Mutating a nanobody against ferredoxin

Target, ferredoxin: MVIITLQRDKCIGCNYCAEFAPEFFRMSKKDGKSVLLKSKDKKGFHTFKTPIPDAFEPCEKAAKACPVNIIDVKTT

Starting nanobody, numbered sequentially along the chain: QVQLVESGGGSVQPGGSLRLSCVVSGYTDSNYKTGWFRQVPGKGLEWVSGIIIRDDLAYYADSVKGRFTISQDNAKNTVYLQMNSLKPEDTAMYYCAAKSLTYSHFGEPHYWGKGTQVTVSS

Predicted complex (target, then binder):
């Protein structure tokens, strides 16, 4: 299980998350901030869980490259 | 204990170049990232560039793309910021920062240098 979390309110709009993980992140045209696709928002933490192991590498790359450190990726 | 020491700051005219260095000591593995932030007095910190050490992956703020290049020399534990085509708006105190990637990708950088001044003026 891959668990991806985004605190989008703190996003600065650098686009790297969408470049590294285009199946999971896109940039909103309305506010320029990152959106985690299919995520569930709870108090500003947007979480998506997937059993697909291929999600890990691109999403971890997006998390590592986030300049404001608002993306986290874990496995269970 | 992790320590970061910047050098290479100075004064240049518009269009000039400088290379900043950040010597990173004290990490026991390569699972960290290093980056540059800058600050103009009276304003907040602005992220400039980052590099993921293990992956040798460089990335940049839009304001510096095509002008700045971040790189590393692992034998010297040093990260460089080559700054070309400098503009007056690049004038700032430049800080090197580092964050471990071992536990969580959330949160501010764990370690900061003291900063090195870059001044771009006629």
């Amino acid at each position: 299980m891959v668990i991806i979390t985004l605190q989008r309110d703190k996003c600065i709009g650098c686009n790297y998350c969408a470049e590294f993980a285009p199946e999971f992140f896109r940039m909103s045209k309305k506010d320029g901030k990152s959106v985690l696709l299919k995520s569930k928002d709870k108090k500003g933490f947007h979480t998506f869980k997937t059993p697909i192991p291929d999600a890990f590498e691109p999403c971890e790359k997006a998390a590592k490259a986030c300049p404001v450190n608002i993306i986290d990726v874990k496995t269970t | 204990q992790v320590q970061l020491v910047e050098s290479g700051g100075g004064s240049v005219q518009p269009g000039g170049s400088l290379r900043l260095s950040c010597v990173v000591s004290g990490y026991t593995d390569s699972n960290y990232k290093t980056g540059w932030f800058r600050q103009v007095p009276g304003k907040g910190l602005e992220w400039v560039s980052g590099i993921i050490i293990r992956d040798d992956l460089a990335y940049y703020a839009d304001s510096v793309k095509g002008r700045f290049t971040i790189s590393q020399d692992n034998a010297k534990n040093t990260v460089y910021l080559q700054m070309n085509s400098l503009k007056p708006e690049d004038t700032a105190m430049y800080y090197c920062a580092a964050k471990s990637l071992t536990y969580s990708h959330f949160g501010e950088p764990h370690y900061w240098g003291k900063g090195t001044q870059v001044t771009v003026s006629s």

All structures here were modeled, so every effect on binding is a prediction rather than a measurement.

The first mutant combined Thr34Met in CDR1 with Thr102Arg and His110Tyr in CDR3, none of whose original residues touched the target consistently. It outperformed the start in silico by a wide margin and became the running best. Tyr110 hydrogen-bonded to the backbone of target Pro67 and lay against Asn69, while Met34 and Arg102 stayed off the interface. Elsewhere, binder Tyr59, Ser104 and His105 gained hydrogen bonds, and Gly107 lost its bonds to Asn69. Tyrosine's longer reach is a plausible explanation, though no mutation was tested alone.

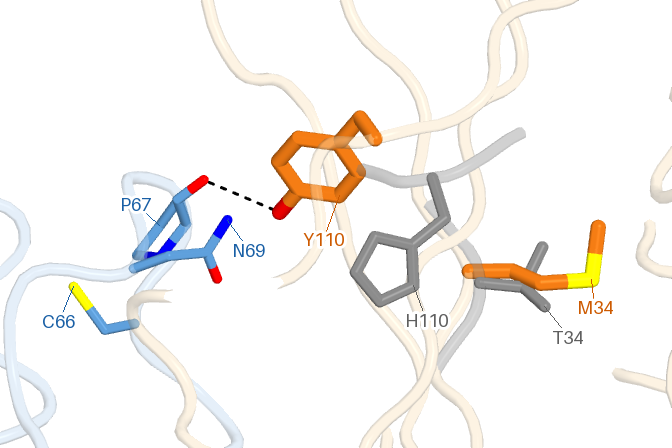
His110Tyr and Thr34Met with target Cys66, Pro67 and Asn69, showing old side chains in gray, new ones in orange and target residues in blue. The close-ups each come from a single predicted structure, whose polar contacts are dashed; the text follows the consensus of the predictions, so the two can differ.

Next came Tyr59Phe, Ser104Asn and Tyr110Ser. In CDR2, Tyr59 had rested against target Tyr16 and Ala65 and bonded to the Ala65 backbone. Ser104 had bonded to target Asp72, and Tyr110 to Pro67. Predicted binding was much weaker. Phe59 kept the nonpolar contacts and added target Phe20, but had no hydroxyl to donate a hydrogen bond. Asn104 only grazed Asp72, and Ser110 fell out of contact. Losing three hydrogen bonds probably outweighed the recovery of those from Gly107.

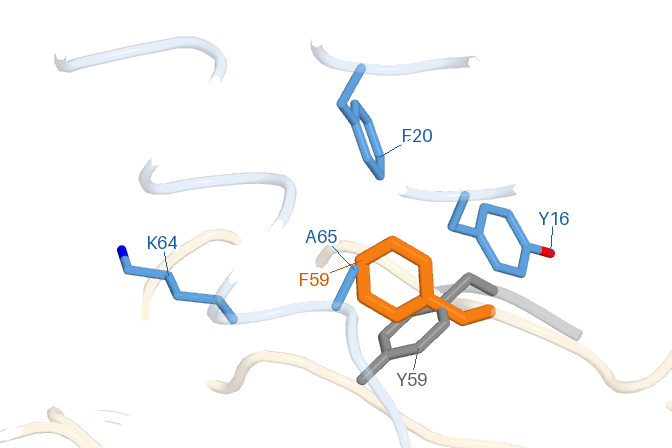
Tyr59Phe with target Tyr16, Phe20, Lys64 and Ala65.

Phe106Ile and Glu108Ser both changed CDR3. Phe106 had covered target Thr5, Gln7, Phe45, Ile70, Ile71 and Asp72, whereas Glu108 had no regular partner. The pair scored above the running best and was carried forward. Ile106 touched less of that patch but made a backbone hydrogen bond to Asp72, and Ser108 brushed target Asn69. Binder Ser104 and His105 each lost a hydrogen bond. The smaller, branched isoleucine may have let the loop sit closer to the target's strand, although removing the glutamate could also have helped.

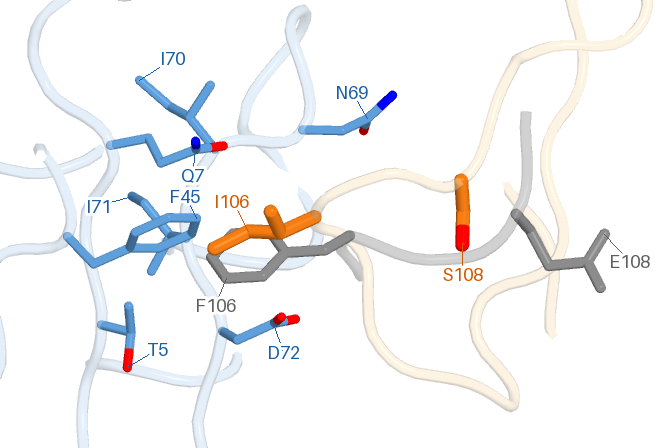
Phe106Ile and Glu108Ser with target Thr5, Gln7, Phe45, Asn69, Ile70, Ile71 and Asp72.

The fourth mutant carried Lys33Gln, Ile52Leu and His105Arg. Lys33, in CDR1, had hydrogen-bonded to target Asn69 and the backbones of Lys64 and Cys66. Ile52, in CDR2, had touched Lys64 and Ala65, and His105 had contacted Ala63, Lys64, Asn69 and the Asp72 backbone. The result was a large predicted loss, and the nanobody could not be placed reliably. With no new contacts to read, one suspect is Lys33Gln, since a neutral amide is a poor substitute for a positive charge among carbonyl oxygens at the end of a helix.

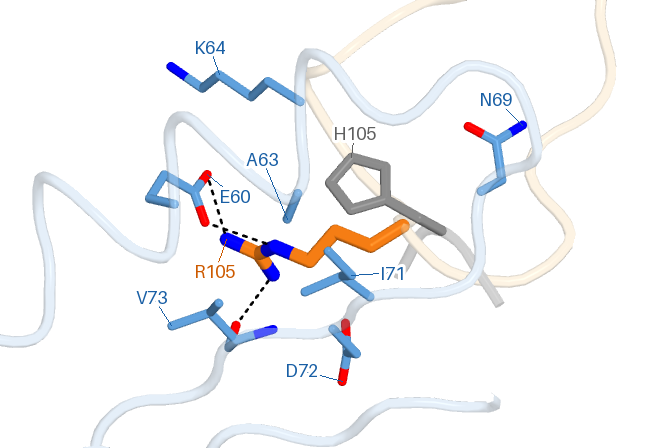
His105Arg with target Glu60, Ala63, Lys64, Asn69, Ile71, Asp72 and Val73.

Ile52Leu returned alongside Lys99Ser and Ser104Leu in CDR3. Ile52 had lain against target Lys64 and Ala65, Lys99 against Asn69, and Ser104 just within reach of Asp72. This combination was predicted to stabilize the complex and became the running best. Leu52 kept only the Lys64 contact, Ser99 hydrogen-bonded to Asn69, and Leu104 took over from binder His105 against Ala63 and Lys64. The backbones of binder Gly107 and Ser108 also bonded to Asn69. A small residue at 99 may have made room for this network, while leucine suits the methyl of Ala63 and the hydrocarbon stem of Lys64.

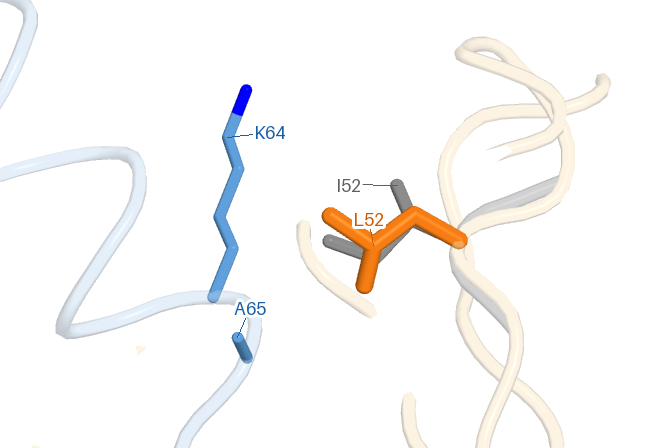
Ile52Leu with target Lys64 and Ala65.

His105Arg was then paired with Tyr110Asn. By now His105 only skimmed target Asn69 and Asp72, while Tyr110 leaned on Pro67 and bonded to its backbone. The mutant scored far below the running best. Arg105 was as peripheral as the histidine, and Asn110 made only glancing contact with Pro67 and Asn69. The likelier cause was position 110, where asparagine is short and offers proline no ring to rest against.

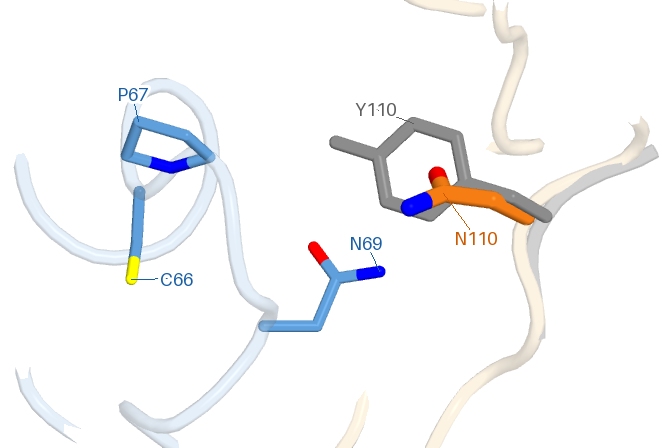
Tyr110Asn with target Cys66, Pro67 and Asn69.

Leu101Tyr and Leu104Ile replaced two CDR3 leucines that both touched target Lys64, with Leu104 also reaching Ala63. Together they underperformed badly in silico. Tyr101 and Ile104 kept the same partners, so the contacts did not explain the result.

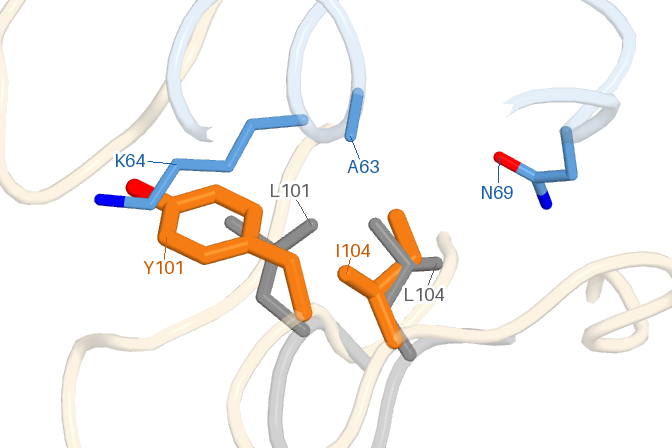
Leu104Ile and Leu101Tyr with target Ala63, Lys64 and Asn69.

Another mutant combined Leu104Lys with Ile106Met. Leu104 had sat against target Ala63 and Lys64, and Ile106 now spanned Thr5, Gln7, Phe45 and Ile70 through Asp72. Predicted binding was weaker. Met106 covered much the same patch, trading Gln7 for Leu6, but Lys104 left the helix and hardly reached Asp72. Binder His105 returned to Ala63 and Lys64 and bonded to Glu60, perhaps compensating in part. A lysine may be unwelcome beside the target's own Lys64, and flexible methionine may cost more to hold still.

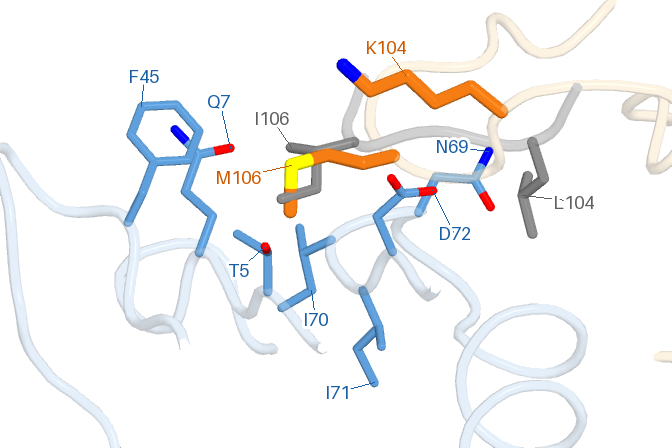
Ile106Met and Leu104Lys with target Thr5, Gln7, Phe45, Asn69, Ile70, Ile71 and Asp72.

Lys33Gln, Pro109Glu and Tyr110Asn followed. Lys33 had bonded to target Lys64, Cys66 and Asn69, and Tyr110 to Pro67, while Pro109 in CDR3 had no lasting contact. The set was predicted to destabilize the complex severely, and no trustworthy binding arrangement emerged. Tyr110Asn had left the nanobody docked before, so suspicion again fell on Lys33Gln, though losing the proline could also have loosened the loop.

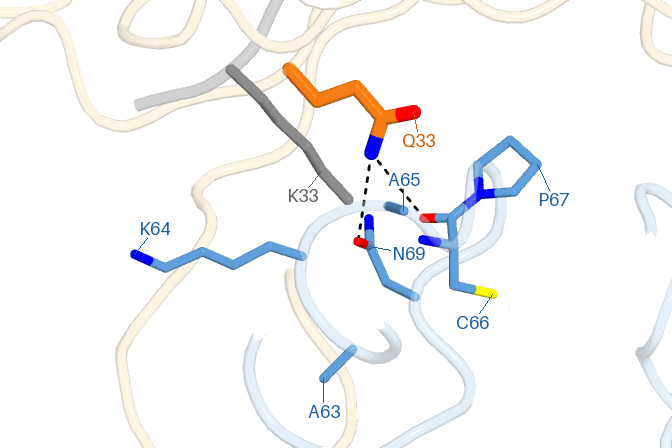
Lys33Gln with target Ala63, Lys64, Ala65, Cys66, Pro67 and Asn69.

The tenth mutant introduced Ser99Arg, Leu104Lys and Ile106Gly. Ser99 had bonded to target Asn69, Leu104 had touched Ala63 and Lys64, and Ile106 had filled the patch around Ile70. A large predicted loss followed. Arg99 still bonded to Asn69, but Lys104 merely brushed Asp72 and Gly106 made no stable contact. Binder Gly107 and Ser108 lost their bonds to Asn69 too. Glycine probably left the loop unanchored, and the bulky arginine may have crowded it.

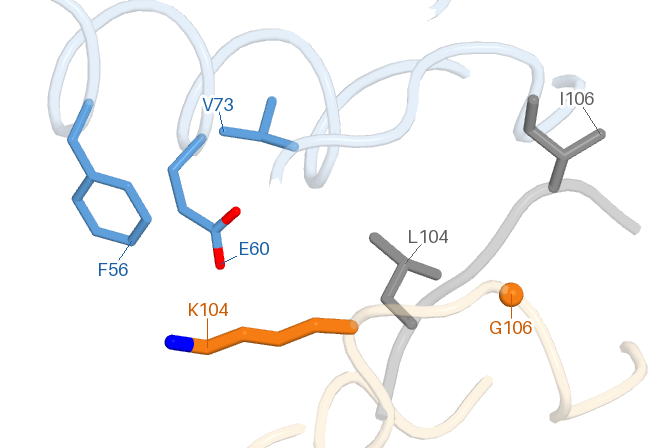
Ile106Gly and Leu104Lys, with the old binder laid onto the new pose and target Phe56, Glu60 and Val73 drawn.

Tyr59Glu and Tyr110Ile removed the tyrosines bonded to the target backbone at Ala65 and Pro67, the first of which also touched Tyr16. This mutant scored well below the running best. Glu59 kept the Tyr16 contact but lost Ala65 and came close to target Glu19, while Ile110 touched Val68 instead of Pro67. Charge repulsion and two missing hydrogen bonds were the likely costs.

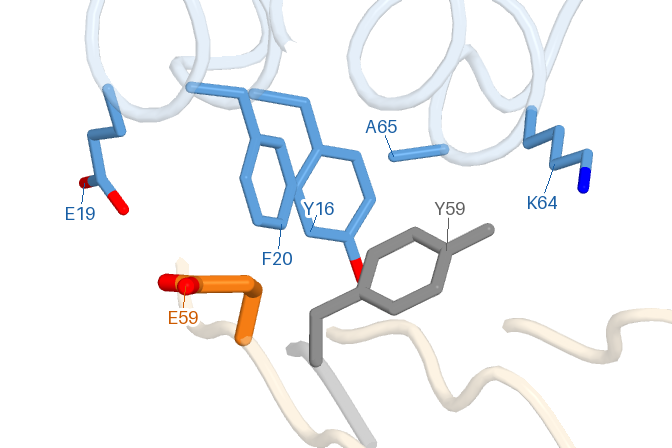
Tyr59Glu with target Tyr16, Glu19, Phe20, Lys64 and Ala65.

Lys33Arg came with Leu104Tyr and Tyr110Asp. Lys33 had bonded to target Lys64, Cys66 and Asn69, Leu104 had met Ala63 and Lys64, and Tyr110 had held Pro67. Predicted binding fell sharply. Arg33 preserved the lysine's hydrogen bonds and added contacts with Ala65 and Pro67. Tyr104, however, only grazed Asn69 and Ile71, Asp110 lost the target, and binder Ile106 slipped off Thr5, Gln7 and Phe45. The damage therefore seemed to lie in CDR3.

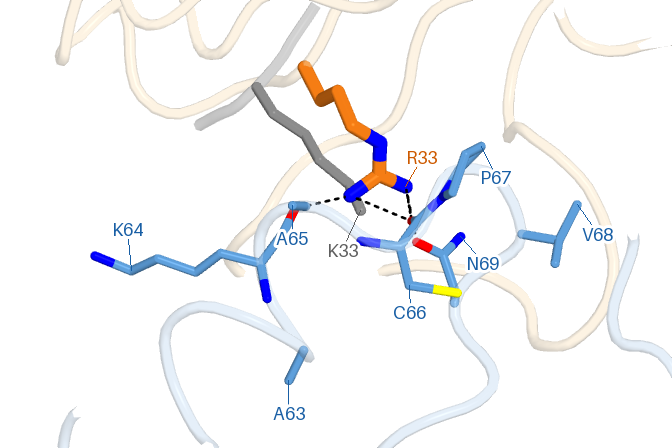
Lys33Arg with target Ala63, Lys64, Ala65, Cys66, Pro67, Val68 and Asn69.

Leu101Gln, Ile106Tyr and Tyr110Met altered residues that had touched target Lys64, the Ile70 patch and Pro67, respectively. The mutant underperformed by a wide margin in silico. Gln101 added a hydrogen bond to the Lys64 backbone and Tyr106 kept most of the patch, but Met110 shifted to Val68. Giving up the Pro67 hydrogen bond may have cost more than the new bond supplied.

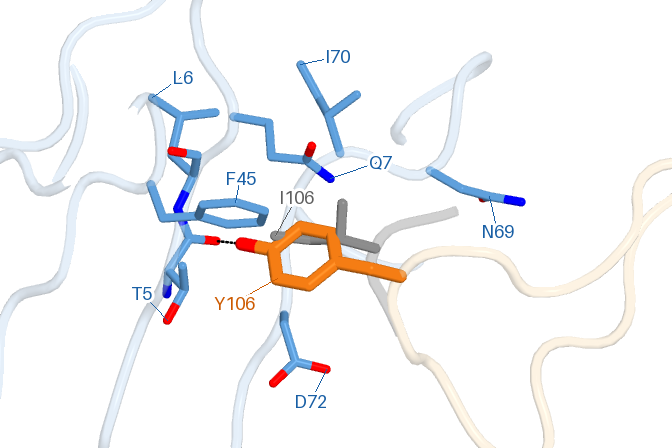
Ile106Tyr with target Thr5, Leu6, Gln7, Phe45, Asn69, Ile70 and Asp72.

Ile106Tyr appeared again with Lys33Phe and Arg54Lys. Ile106 had occupied the target's Ile70 patch and Lys33 had bonded to Lys64, Cys66 and Asn69, while Arg54 in CDR2 had no consistent partner. Predicted binding was far weaker, and the model settled on no dependable orientation. Tyr106 had been compatible with docking before and Arg54Lys was conservative, which pointed to Phe33, whose ring cannot donate the lysine's hydrogen bonds.

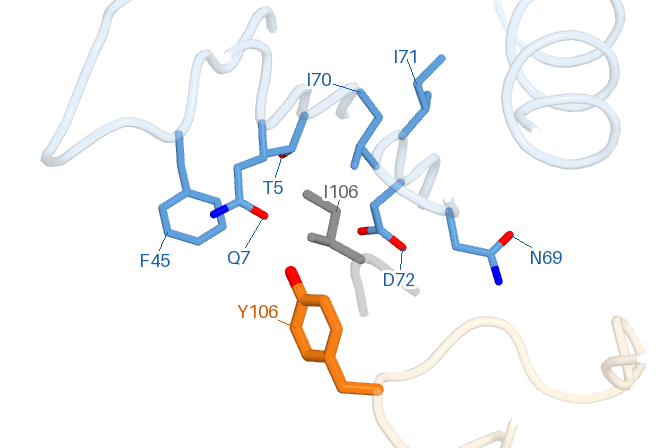
Ile106Tyr, with the mutant laid onto the earlier design's pose beside target Thr5, Gln7, Phe45, Asn69, Ile70, Ile71 and Asp72.

In Leu52Phe, Ser108Thr and Tyr110Phe, the outgoing residues had touched target Lys64, bonded to Asn69 and bonded to Pro67, respectively. The mutant scored far below the running best. Phe52 added Ala65, Thr108 kept its backbone bond, and Phe110 lay against Pro67, Val68 and Asn69. Yet the hydrogen bonds from binder positions 107 and 110 were gone, suggesting that extra nonpolar contact could not replace them.

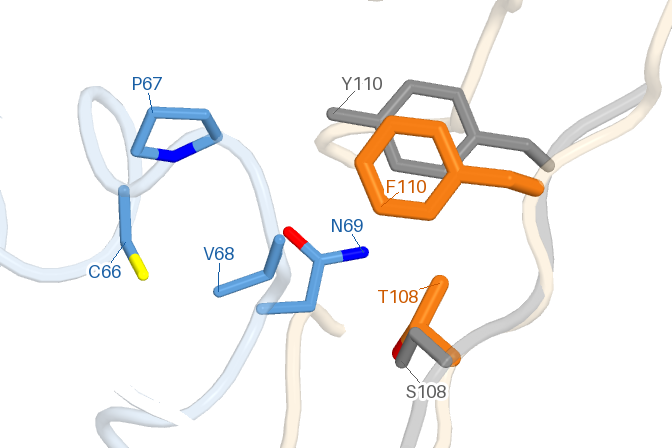
Tyr110Phe and Ser108Thr with target Cys66, Pro67, Val68 and Asn69.

Ser99Lys and Ile106Phe restored two starting residues, together with Tyr110Phe. Ser99 had bonded to target Asn69, Ile106 had covered the Ile70 patch, and Tyr110 had bonded to Pro67. The predicted loss was large. Phe106 reached the same partners as isoleucine, but Lys99 and Phe110 merely rested against Asn69, and binder Gly107 and Ser108 lost their bonds to it. As with arginine, a long side chain at 99 may have disrupted that network, compounding the missing hydroxyl at 110.

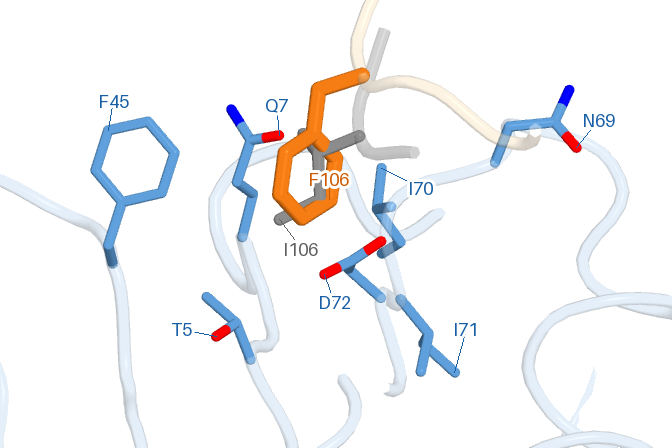
Ile106Phe with target Thr5, Gln7, Phe45, Asn69, Ile70, Ile71 and Asp72.

The best design overall was the fifth mutant, carrying Thr34Met, Ile52Leu, Lys99Ser, Thr102Arg, Ser104Leu, Phe106Ile, Glu108Ser and His110Tyr. It far outperformed the start in silico, with a confidently modeled interface.

Its sequence: QVQLVESGGGSVQPGGSLRLSCVVSGYTDSNYKMGWFRQVPGKGLEWVSGILIRDDLAYYADSVKGRFTISQDNAKNTVYLQMNSLKPEDTAMYYCAASSLRYLHIGSPYYWGKGTQVTVSS

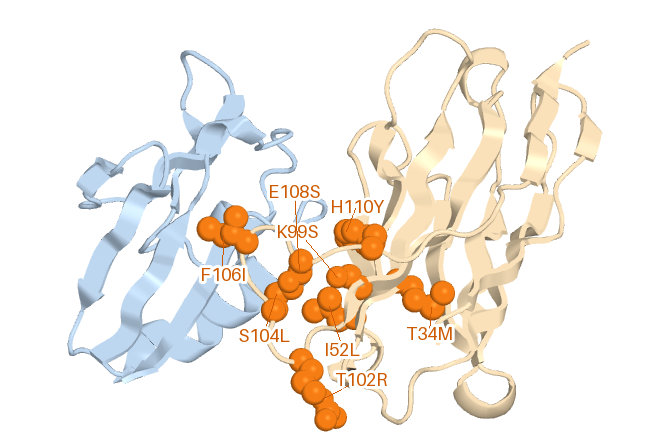
The whole final complex, with the target pale blue, the binder pale orange and side chains that differ from the start as orange spheres.

Since mutations always came in groups, preferences at single positions are inferences. The predictions favored a binder that supplies hydrogen bonds to the target's stretch from Lys64 to Asn69. That meant a positive donor at binder position 33, with lysine the best supported, and tyrosines at 59 and 110 to reach the Ala65 and Pro67 backbones. A small serine at 99 joined the backbones of Gly107 and Ser108 around target Asn69.

Around that core, they favored nonpolar side chains: leucines at binder positions 52, 101 and 104 against target Lys64, and isoleucine at 106 on the patch around Phe45 and Ile70. Binder Trp47 covered target Ile12, Cys14, Tyr16 and Pro67, Leu57 met Phe20, and the Tyr60 backbone bonded to Tyr16, though those three were never varied. The predictions argued against a neutral residue at 33, any tested replacement of either mutated tyrosine, an acid near target Glu19, long side chains at 99, lysine at 104 and glycine at 106.